# A nanobody against the strand surface of a SnoaL-like domain protein

The surface covered in this study consisted mainly of β-strands, bordered by loops, on a SnoaL-like domain protein from Streptomyces. It was rich in alanine, glycine, serine and threonine, small residues that leave the backbone accessible, with several arginines among them.

Target sequence: MDTSPVTALLDIIDDGRWDDLPSVLAPQCVIERPGAEPLVGLARIERFYRHERPVAAGRHTVERLLADAEAAACWGTFSGTDRDGRAVAARFADTYLLEGGRISRRTTYLHGPAH

Starting nanobody: EVQLVESGGGLVQPGGSLRLSCAASRFTVSDYIMYWVRQAPGKGLEWVSEIQPGSDDTKYPDSVKGRFTISRDNAKNTLYLQMNSLRPEDTAVYYCAAVDIDRITGYLSTEGTYRGQGTLVTVSS

In silico complex, binder last:
């Protein structure tokens, strides 16, 4: 049984396996994060994960993943450490668009105060 | 004030075993996401294990899978990391950490998060 590209992406991120990103992301993939400019294209996304991500180490824990051939959504928690060694966390919901078995768009939403 | 105090570190030969403990005060370990991270000399932080509240689901990176086991003893309010088949690359300061998911707000929140002072593990012949 093949794993979903969503599950594979989160494992790649949590393991720091940046060379594996092309196996799950489309070349023109767009990653949208709260409060930040979109990351457009695989080269830009690889640079972000290798050099710019504020997380030093961490783990996504998915409570639920729902997917079909064209889209997916998951939610859960992230726990880890920042580059200063502080414990950090988020409660997230992600949506995904899929093209040819690869992610063409990932959008992250975070639990937080309304407004 | 919440405190996490790690203990059990020390010098061990390759192939040996150690068990780290993380004693928690002013919160209940079974209610929080509990995890271990480590920092080797001159290197960045690496997560090494996590245990979920309630379900006791655990996860490990490939670098330690099969050798390390996270667990908790709710009666003693203590988190453990059993480390077997230790290798020189496991040398690091090990920190336990906790997250209160009910207090997380925003992106990469530090509210409701806690980390101990660390305990040194040295794996050397």
């Amino acid at each position: 049984m093949d794993t979903s590209p969503v599950t594979a992406l989160l494992d790649i991120i949590d393991d720091g396996r940046w060379d594996d990103l092309p196996s799950v992301l489309a070349p023109q993939c767009v990653i949208e994060r709260p409060g930040a400019e979109p990351l457009v294209g695989l080269a830009r996304i690889e640079r972000f994960y290798r050099h710019e991500r504020p997380v030093a180490a961490g783990r996504h824990t998915v409570e639920r993943l729902l997917a079909d051939a064209e889209a997916a959504a998951c939610w859960g928690t992230f726990s880890g450490t920042d580059r200063d060694g502080r414990a950090v966390a988020a409660r997230f919901a992600d949506t995904y668009l899929l093209e040819g078995g690869r992610i063409s768009r990932r959008t992250t939403y975070l639990h937080g105060p309304a407004h | 004030e919440v405190q996490l105090v790690e203990s059990g570190g020390g010098l061990v030969q390759p192939g040996g075993s150690l068990r780290l403990s993380c004693a928690a005060s002013r919160f209940t370990v079974s209610d929080y996401i509990m995890y271990w991270v480590r920092q080797a000399p001159g290197k960045g932080l690496e997560w090494v294990s996590e245990i979920q509240p309630g379900s006791d689901d655990t996860k490990y990176p490939d670098s330690v899978k099969g050798r390390f086991t996270i667990s908790r003893d709710n009666a003693k309010n203590t988190l453990y990391l059993q480390m077997n088949s230790l290798r020189p690359e496991d040398t690091a300061v090990y920190y336990c950490a906790a997250v209160d998911i009910d207090r997380i707000t925003g992106y990469l929140s530090t509210e409701g998060t806690y980390r101990g002072q660390g305990t040194l593990v040295t794996v050397s012949s």

All structures and binding effects described here were inferred by computation, and none was observed in an experiment. Residues are numbered sequentially along each chain, without an antibody numbering scheme.

The starting nanobody met the target with all three binding loops (CDR1, CDR2 and CDR3) and part of its framework. In each round, a script mutated the baseline, the best design so far, and only an improved variant replaced it.

## Round 1: Ile33Leu/Tyr35Trp/Leu108Ile

In CDR1, Ile33 grazed target Thr77 and Ser79, while Tyr35 lay against target Ser79 and Gly80 and hydrogen-bonded to the latter's backbone. Leu108 in CDR3 touched target Pro54, Val55, Phe78 and Val88 and made a backbone hydrogen bond with Ala89.

For predicted binding, the combination was highly detrimental. No reliable bound structure emerged. The larger indole or the β-branched isoleucine may have fitted poorly, but their effects could not be separated.

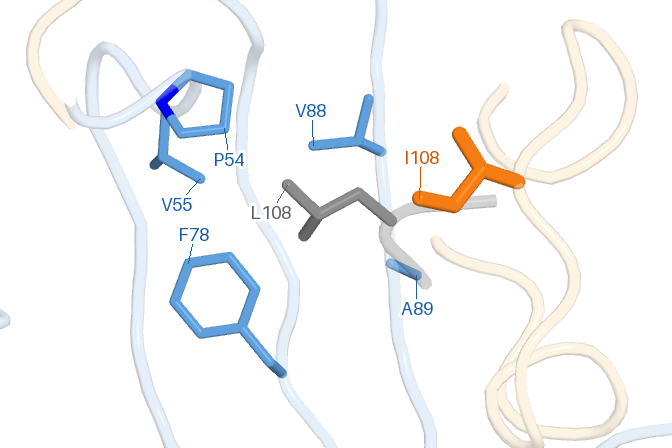
Leu108Ile laid onto the baseline pose near target Val55, Phe78 and Val88, with the old side chain gray, the new one orange and target residues blue. Each close-up shows one of several predicted models, with close polar atoms joined by dashes; some don't hold up in repeat predictions, and the text doesn't count them.

## Round 2: Thr105Ala/Gly106Tyr/Ser109Arg

Within CDR3, Thr105 brushed target His111 and Pro113, and Gly106 and Ser109 formed backbone hydrogen bonds with target His111 and Ala89, respectively.

Next to the baseline, this variant was predicted to bind far worse. It could not be placed with confidence, possibly because bulky side chains obstructed the close approach of the two backbones.

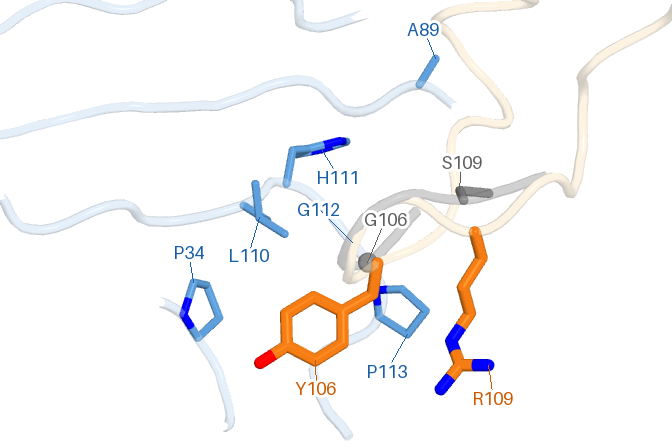
Gly106Tyr and Ser109Arg, with target residues including Ala89, His111 and Pro113.

## Round 3: Ile101Leu/Ile104Val

Ile101 of CDR3 rested on target Thr77, and nearby Ile104 covered target Ala89, Ala90 and Arg91.

With both mutations swapped in, the nanobody was expected to bind much like the baseline, which was retained. Leu101 reached target Arg91 as well as Thr77, while Val104 lost Arg91 and kept the two alanines. The same surface thus remained covered.

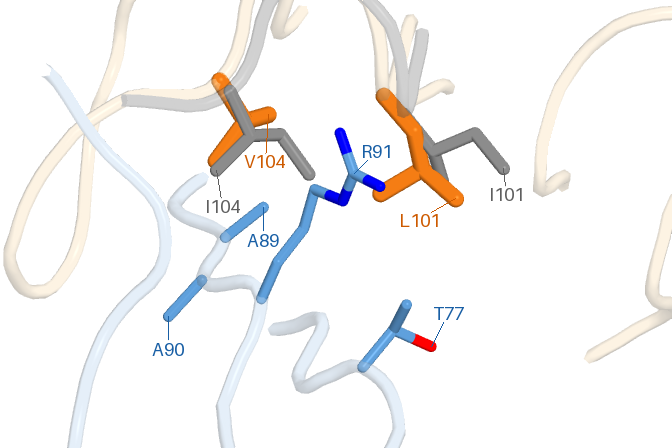
Ile101Leu and Ile104Val beside target Thr77, Ala89, Ala90 and Arg91.

## Round 4: Lys59Phe

Lys59 in CDR2 sat close to another positive charge, the target's Arg59.

As far as modelled binding went, Lys59Phe was detrimental, and the bound arrangement became uncertain. Removing the apparent repulsion did not help, perhaps because a flexible, polar side chain suited this site better than an aromatic ring.

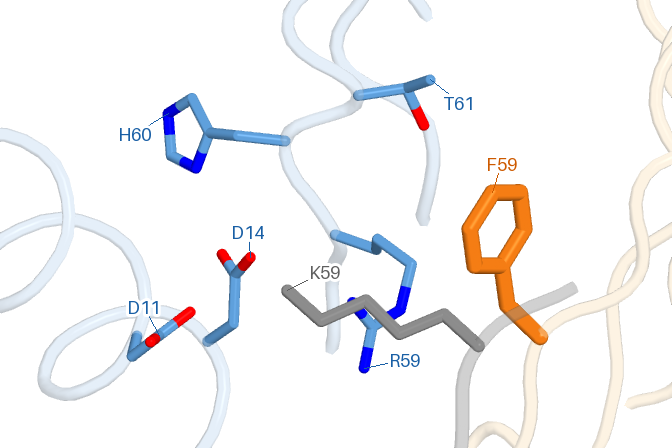
Lys59Phe with target Asp11, Asp14, Arg59, His60 and Thr61.

## Round 5: Arg103Lys

Arg103 in CDR3 had no lasting contact with the target.

Compared with the baseline, the Arg103Lys variant was computed to bind worse. It gave no dependable pose, and the contacts offered no explanation.

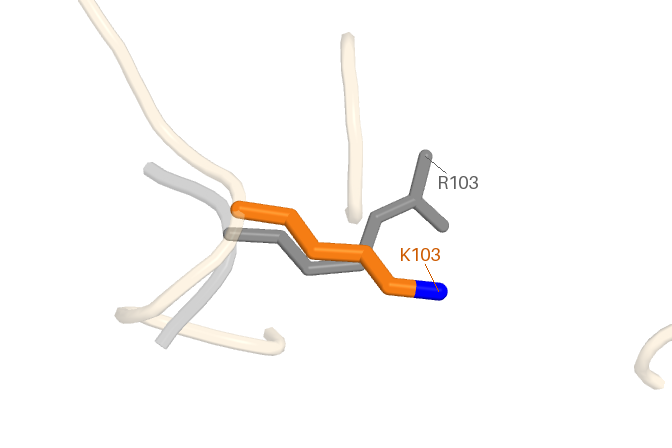
Arg103Lys, with no target residue near enough to be drawn.

## Round 6: Val99Ala/Ile101Leu/Ser109Gly

In CDR3, Val99 pressed against target Ala89, Ile101 touched target Thr77, and Ser109 paired its backbone with that of target Ala89.

These mutations yielded a stronger predicted binder, which became the baseline. Ala99 only grazed target Ala89, Leu101 added target Arg91, and Gly109 kept the backbone bond.

Contacts also shifted elsewhere. Binder Ile33 settled on target Thr77, binder Gln52 moved its hydrogen bond from target Thr61 to Thr77, and binder Tyr35 gained one to the target's Val88 backbone. Binder Leu108 lost target Pro54 and its bond to Ala89. Smaller side chains may have let the nanobody reseat itself, although no single mutation could be credited.

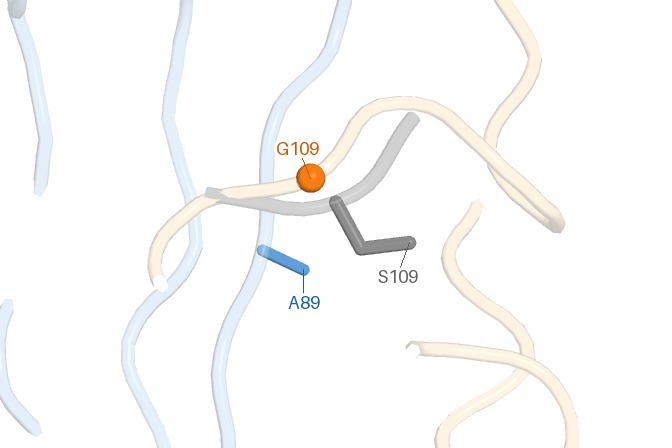
Ser109Gly beside target Ala89.

## Round 7: Tyr35Asp

Tyr35 of CDR1 now lay over target Ser79 and Gly80 and hydrogen-bonded to the target backbone at Gly80 and Val88.

In terms of predicted binding, Tyr35Asp was severely detrimental. No convincing complex was found. Aspartate probably could neither cover the flat strand surface nor reach those backbone groups, and its charge would be costly to bury.

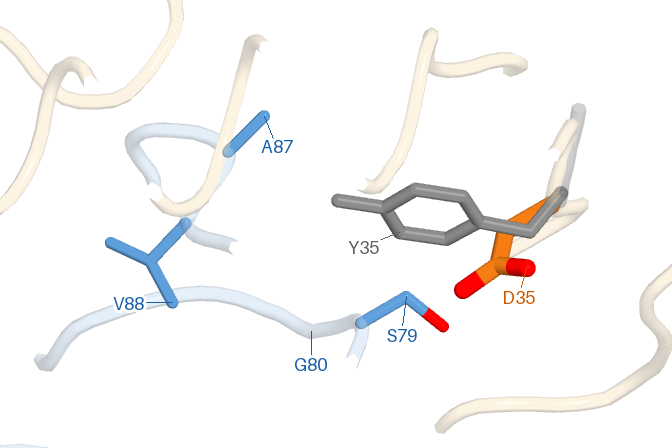
Tyr35Asp laid onto the baseline pose, with target Ser79, Gly80, Ala87 and Val88.

## Round 8: Lys59Asp/Ala97Phe/Thr113Phe

Lys59 of CDR2 now leaned on target Arg59 and hydrogen-bonded to the target's His60 backbone. In CDR3, Ala97 skimmed target Ala87, while Thr113 touched target Ala87 and Val88 and hydrogen-bonded to the Ala87 backbone.

Against the baseline, this variant was modelled as binding much worse, with no secure placement. Lost hydrogen bonds and crowding by two phenyl rings were both plausible causes.

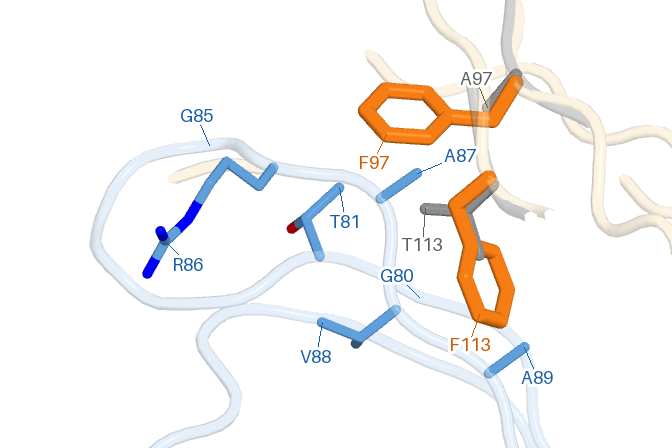
Ala97Phe and Thr113Phe laid onto the baseline pose near target Thr81, Ala87 and Val88.

## Round 9: Tyr32Ala/Arg103Lys

Neither Tyr32 in CDR1 nor Arg103 in CDR3 touched the target consistently.

With the pair swapped in, the nanobody ended up a stronger predicted binder, and both mutations were carried forward. Neither new residue made steady contact. Binder Leu108 regained its backbone bond with target Ala89 but left Val55, and binder Tyr35 lost its bond to target Val88.

These contacts did not explain the gain. Arg103Lys alone had been unfavorable, which hinted at an indirect benefit from Tyr32Ala, but the baseline had changed in between.

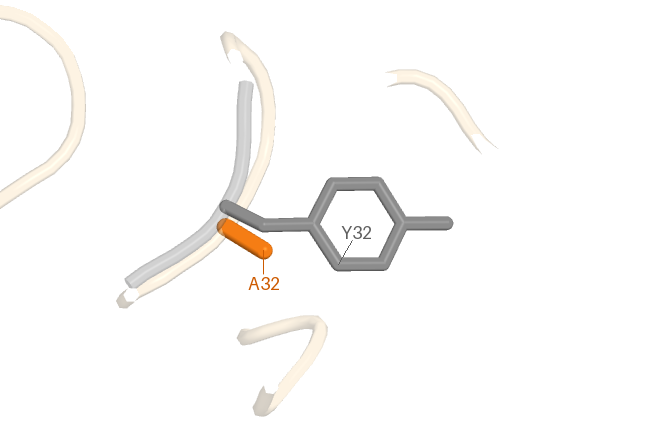
Tyr32Ala, with no target residue close enough to show.

## Round 10: Ile104Val

Ile104 in CDR3 now rested on target Ala89 and Ala90.

As far as computed binding went, Ile104Val was neutral, and it was not adopted. Valine kept both contacts, and binder Leu108 returned to target Val55. The extra carbon of isoleucine appeared dispensable.

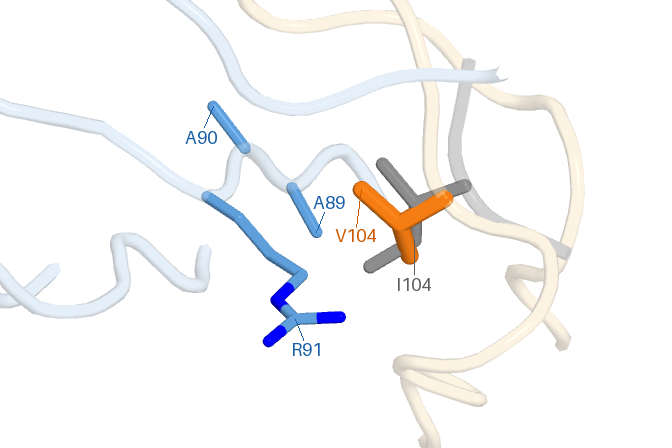
Ile104Val beside target Ala89, Ala90 and Arg91.

## Round 11: Ile33Thr/Ala99Ile/Tyr107Ile

Ile33 of CDR1 touched target Thr77. In CDR3, Ala99 just reached target Ala89, and Tyr107 lay against target Pro34, Thr108 and Leu110.

Relative to the baseline, the variant was expected to bind far worse, and its position on the target was unresolved. Added bulk at binder position 99, loss of the aromatic ring or poorer CDR1 packing could each have contributed.

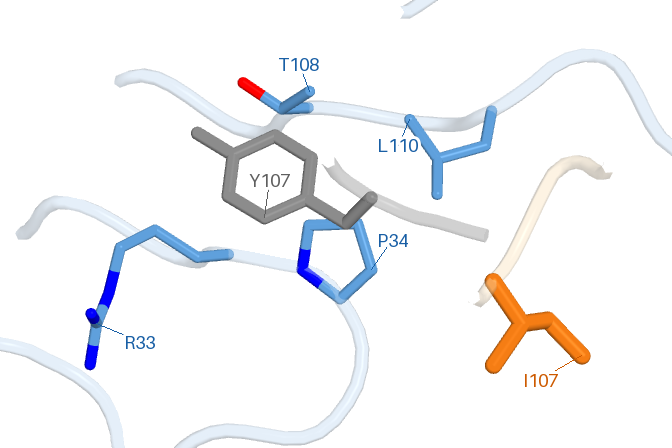
Tyr107Ile laid onto the baseline pose, with target Arg33, Pro34, Thr108 and Leu110.

## Round 12: Thr113Tyr

Thr113 in CDR3 sat against target Ala87 and Val88, hydrogen-bonded to the Ala87 backbone.

Swapping in tyrosine left a much weaker predicted binder, without a trustworthy pose. Both residues carry a hydroxyl, but tyrosine holds it much farther out, probably too far for so close a strand.

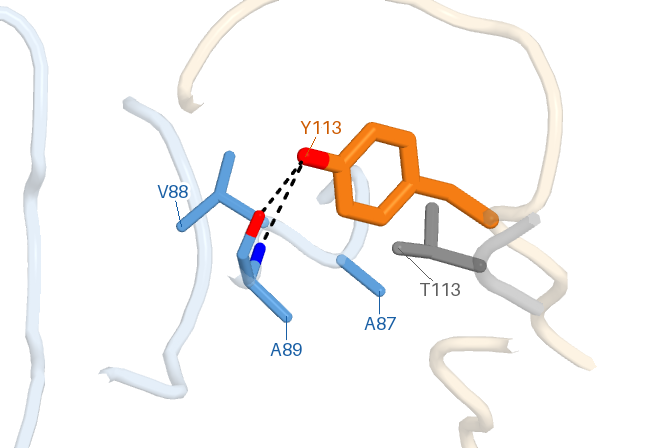
Thr113Tyr beside target Ala87, Val88 and Ala89.

## Round 13: Ala99Val/Gly109Ser

This pair restored two starting CDR3 residues. Ala99 had lightly touched target Ala89, and Gly109 had shared a backbone hydrogen bond with it.

For modelled binding, the reversion was strongly detrimental. Val99 again pressed on target Ala89, and Ser109 kept the bond. Among other shifts, binder Ile33 left target Thr77 and binder Gln52 switched back to target Thr61.

Because Leu101 remained, the result pointed to one or both small residues as the source of the gain in round 6. Closer packing at one spot apparently came at the expense of the overall fit.

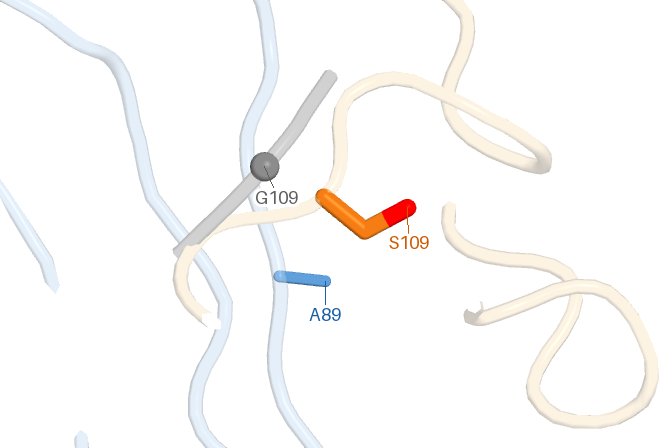
Gly109Ser beside target Ala89.

## Round 14: Ile33Leu

Ile33 in CDR1 lay against target Thr77.

Next to the baseline, the Ile33Leu variant was predicted to bind better, and it took over as baseline. Leu33 rested on target Ser79 instead. Binder Trp47 gained a hydrogen bond to that serine, binder Tyr35 recovered its bond to target Val88, and binder Leu108 lost its bond to target Ala89.

Moving the side-chain branch outward may have improved the fit around target Ser79. The result also suggested that the loss in round 1 came from the accompanying mutations, although the background differed.

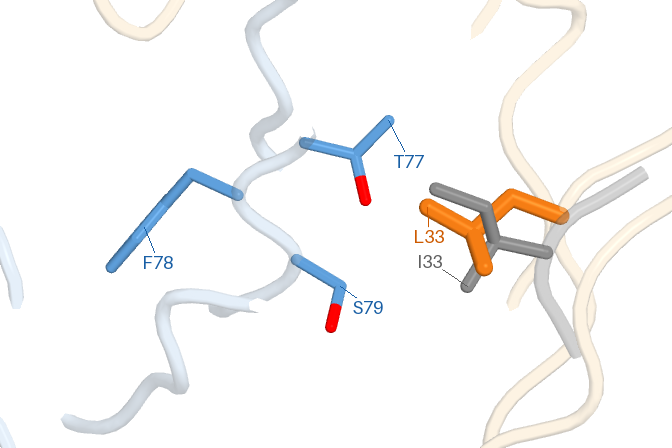
Ile33Leu beside target Thr77, Phe78 and Ser79.

## Round 15: Leu108Tyr

Leu108 of CDR3 made hydrophobic contact with target Val55 and Phe78.

With tyrosine swapped in, predicted binding stayed about level with the baseline, so leucine was kept. Tyr108 touched target Arg53, Pro54 and Val55 and hydrogen-bonded to Arg53, gains that may have offset its loss of target Phe78.

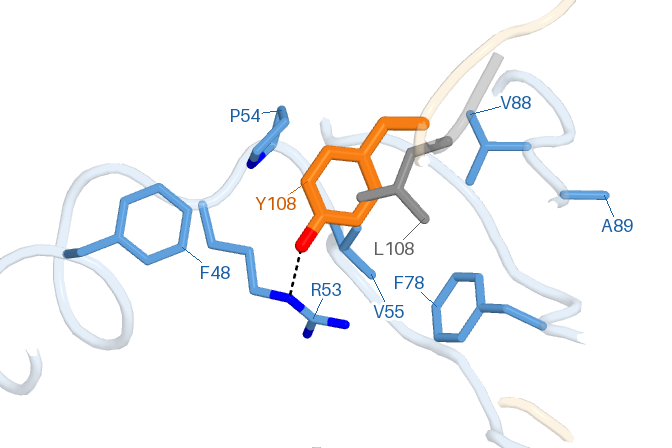
Leu108Tyr with target residues including Arg53, Pro54, Val55 and Phe78.

## Round 16: Leu33Trp/Tyr107Trp/Tyr114Ile

Leu33 of CDR1 sat on target Ser79. In CDR3, Tyr107 covered target Thr108 and Leu110, and Tyr114 brushed target Ala87.

As far as predicted binding went, the set was highly detrimental and was discarded. No well-defined complex resulted. Either tryptophan may have been too large, but none of the mutations was tested alone.

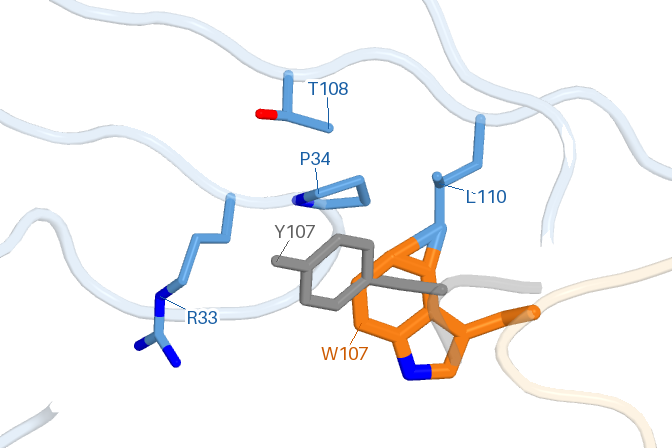
Tyr107Trp with target Arg33, Pro34, Thr108 and Leu110.

## The resulting design: Tyr32Ala/Ile33Leu/Val99Ala/Ile101Leu/Arg103Lys/Ser109Gly

The best design was the baseline established in round 14. It was predicted to bind far better than the starting nanobody, and its interface was modelled with confidence.

Final sequence: EVQLVESGGGLVQPGGSLRLSCAASRFTVSDALMYWVRQAPGKGLEWVSEIQPGSDDTKYPDSVKGRFTISRDNAKNTLYLQMNSLRPEDTAVYYCAAADLDKITGYLGTEGTYRGQGTLVTVSS

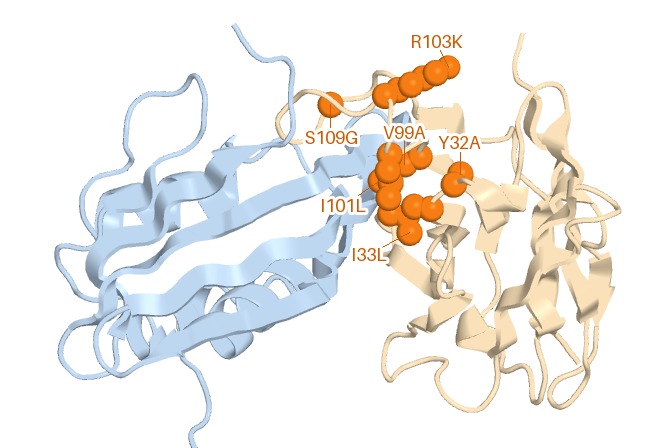
The whole final complex, with the target pale blue, the nanobody pale orange and side chains that differ from the start as orange spheres.

## What this target wants from a binder

The predictions favored a close fit that satisfied the target's exposed backbone. Binder Tyr35 bonded to target Gly80 and Val88, binder Thr113 to target Ala87, binder Gly109 to target Ala89 and binder Lys59 to target His60. Every variant replacing that tyrosine, threonine or lysine fared worse. Binder Trp47, Glu50 and Gln52 engaged the hydroxyl-bearing patch of target Thr61, Thr77 and Ser79, though they were never varied.

On the binder, the models preferred the small pair Ala99 and Gly109, with leucine at position 33. Medium aliphatic side chains served at 101 and 104, and either leucine or tyrosine at 108. Tyr107 covered target Thr108 and Leu110, but its replacements were only tried in combination.

The predictions argued against adding bulk where the backbones approached closely, placing a short charged residue at binder position 35, or trading a backbone hydrogen bond for an aromatic ring.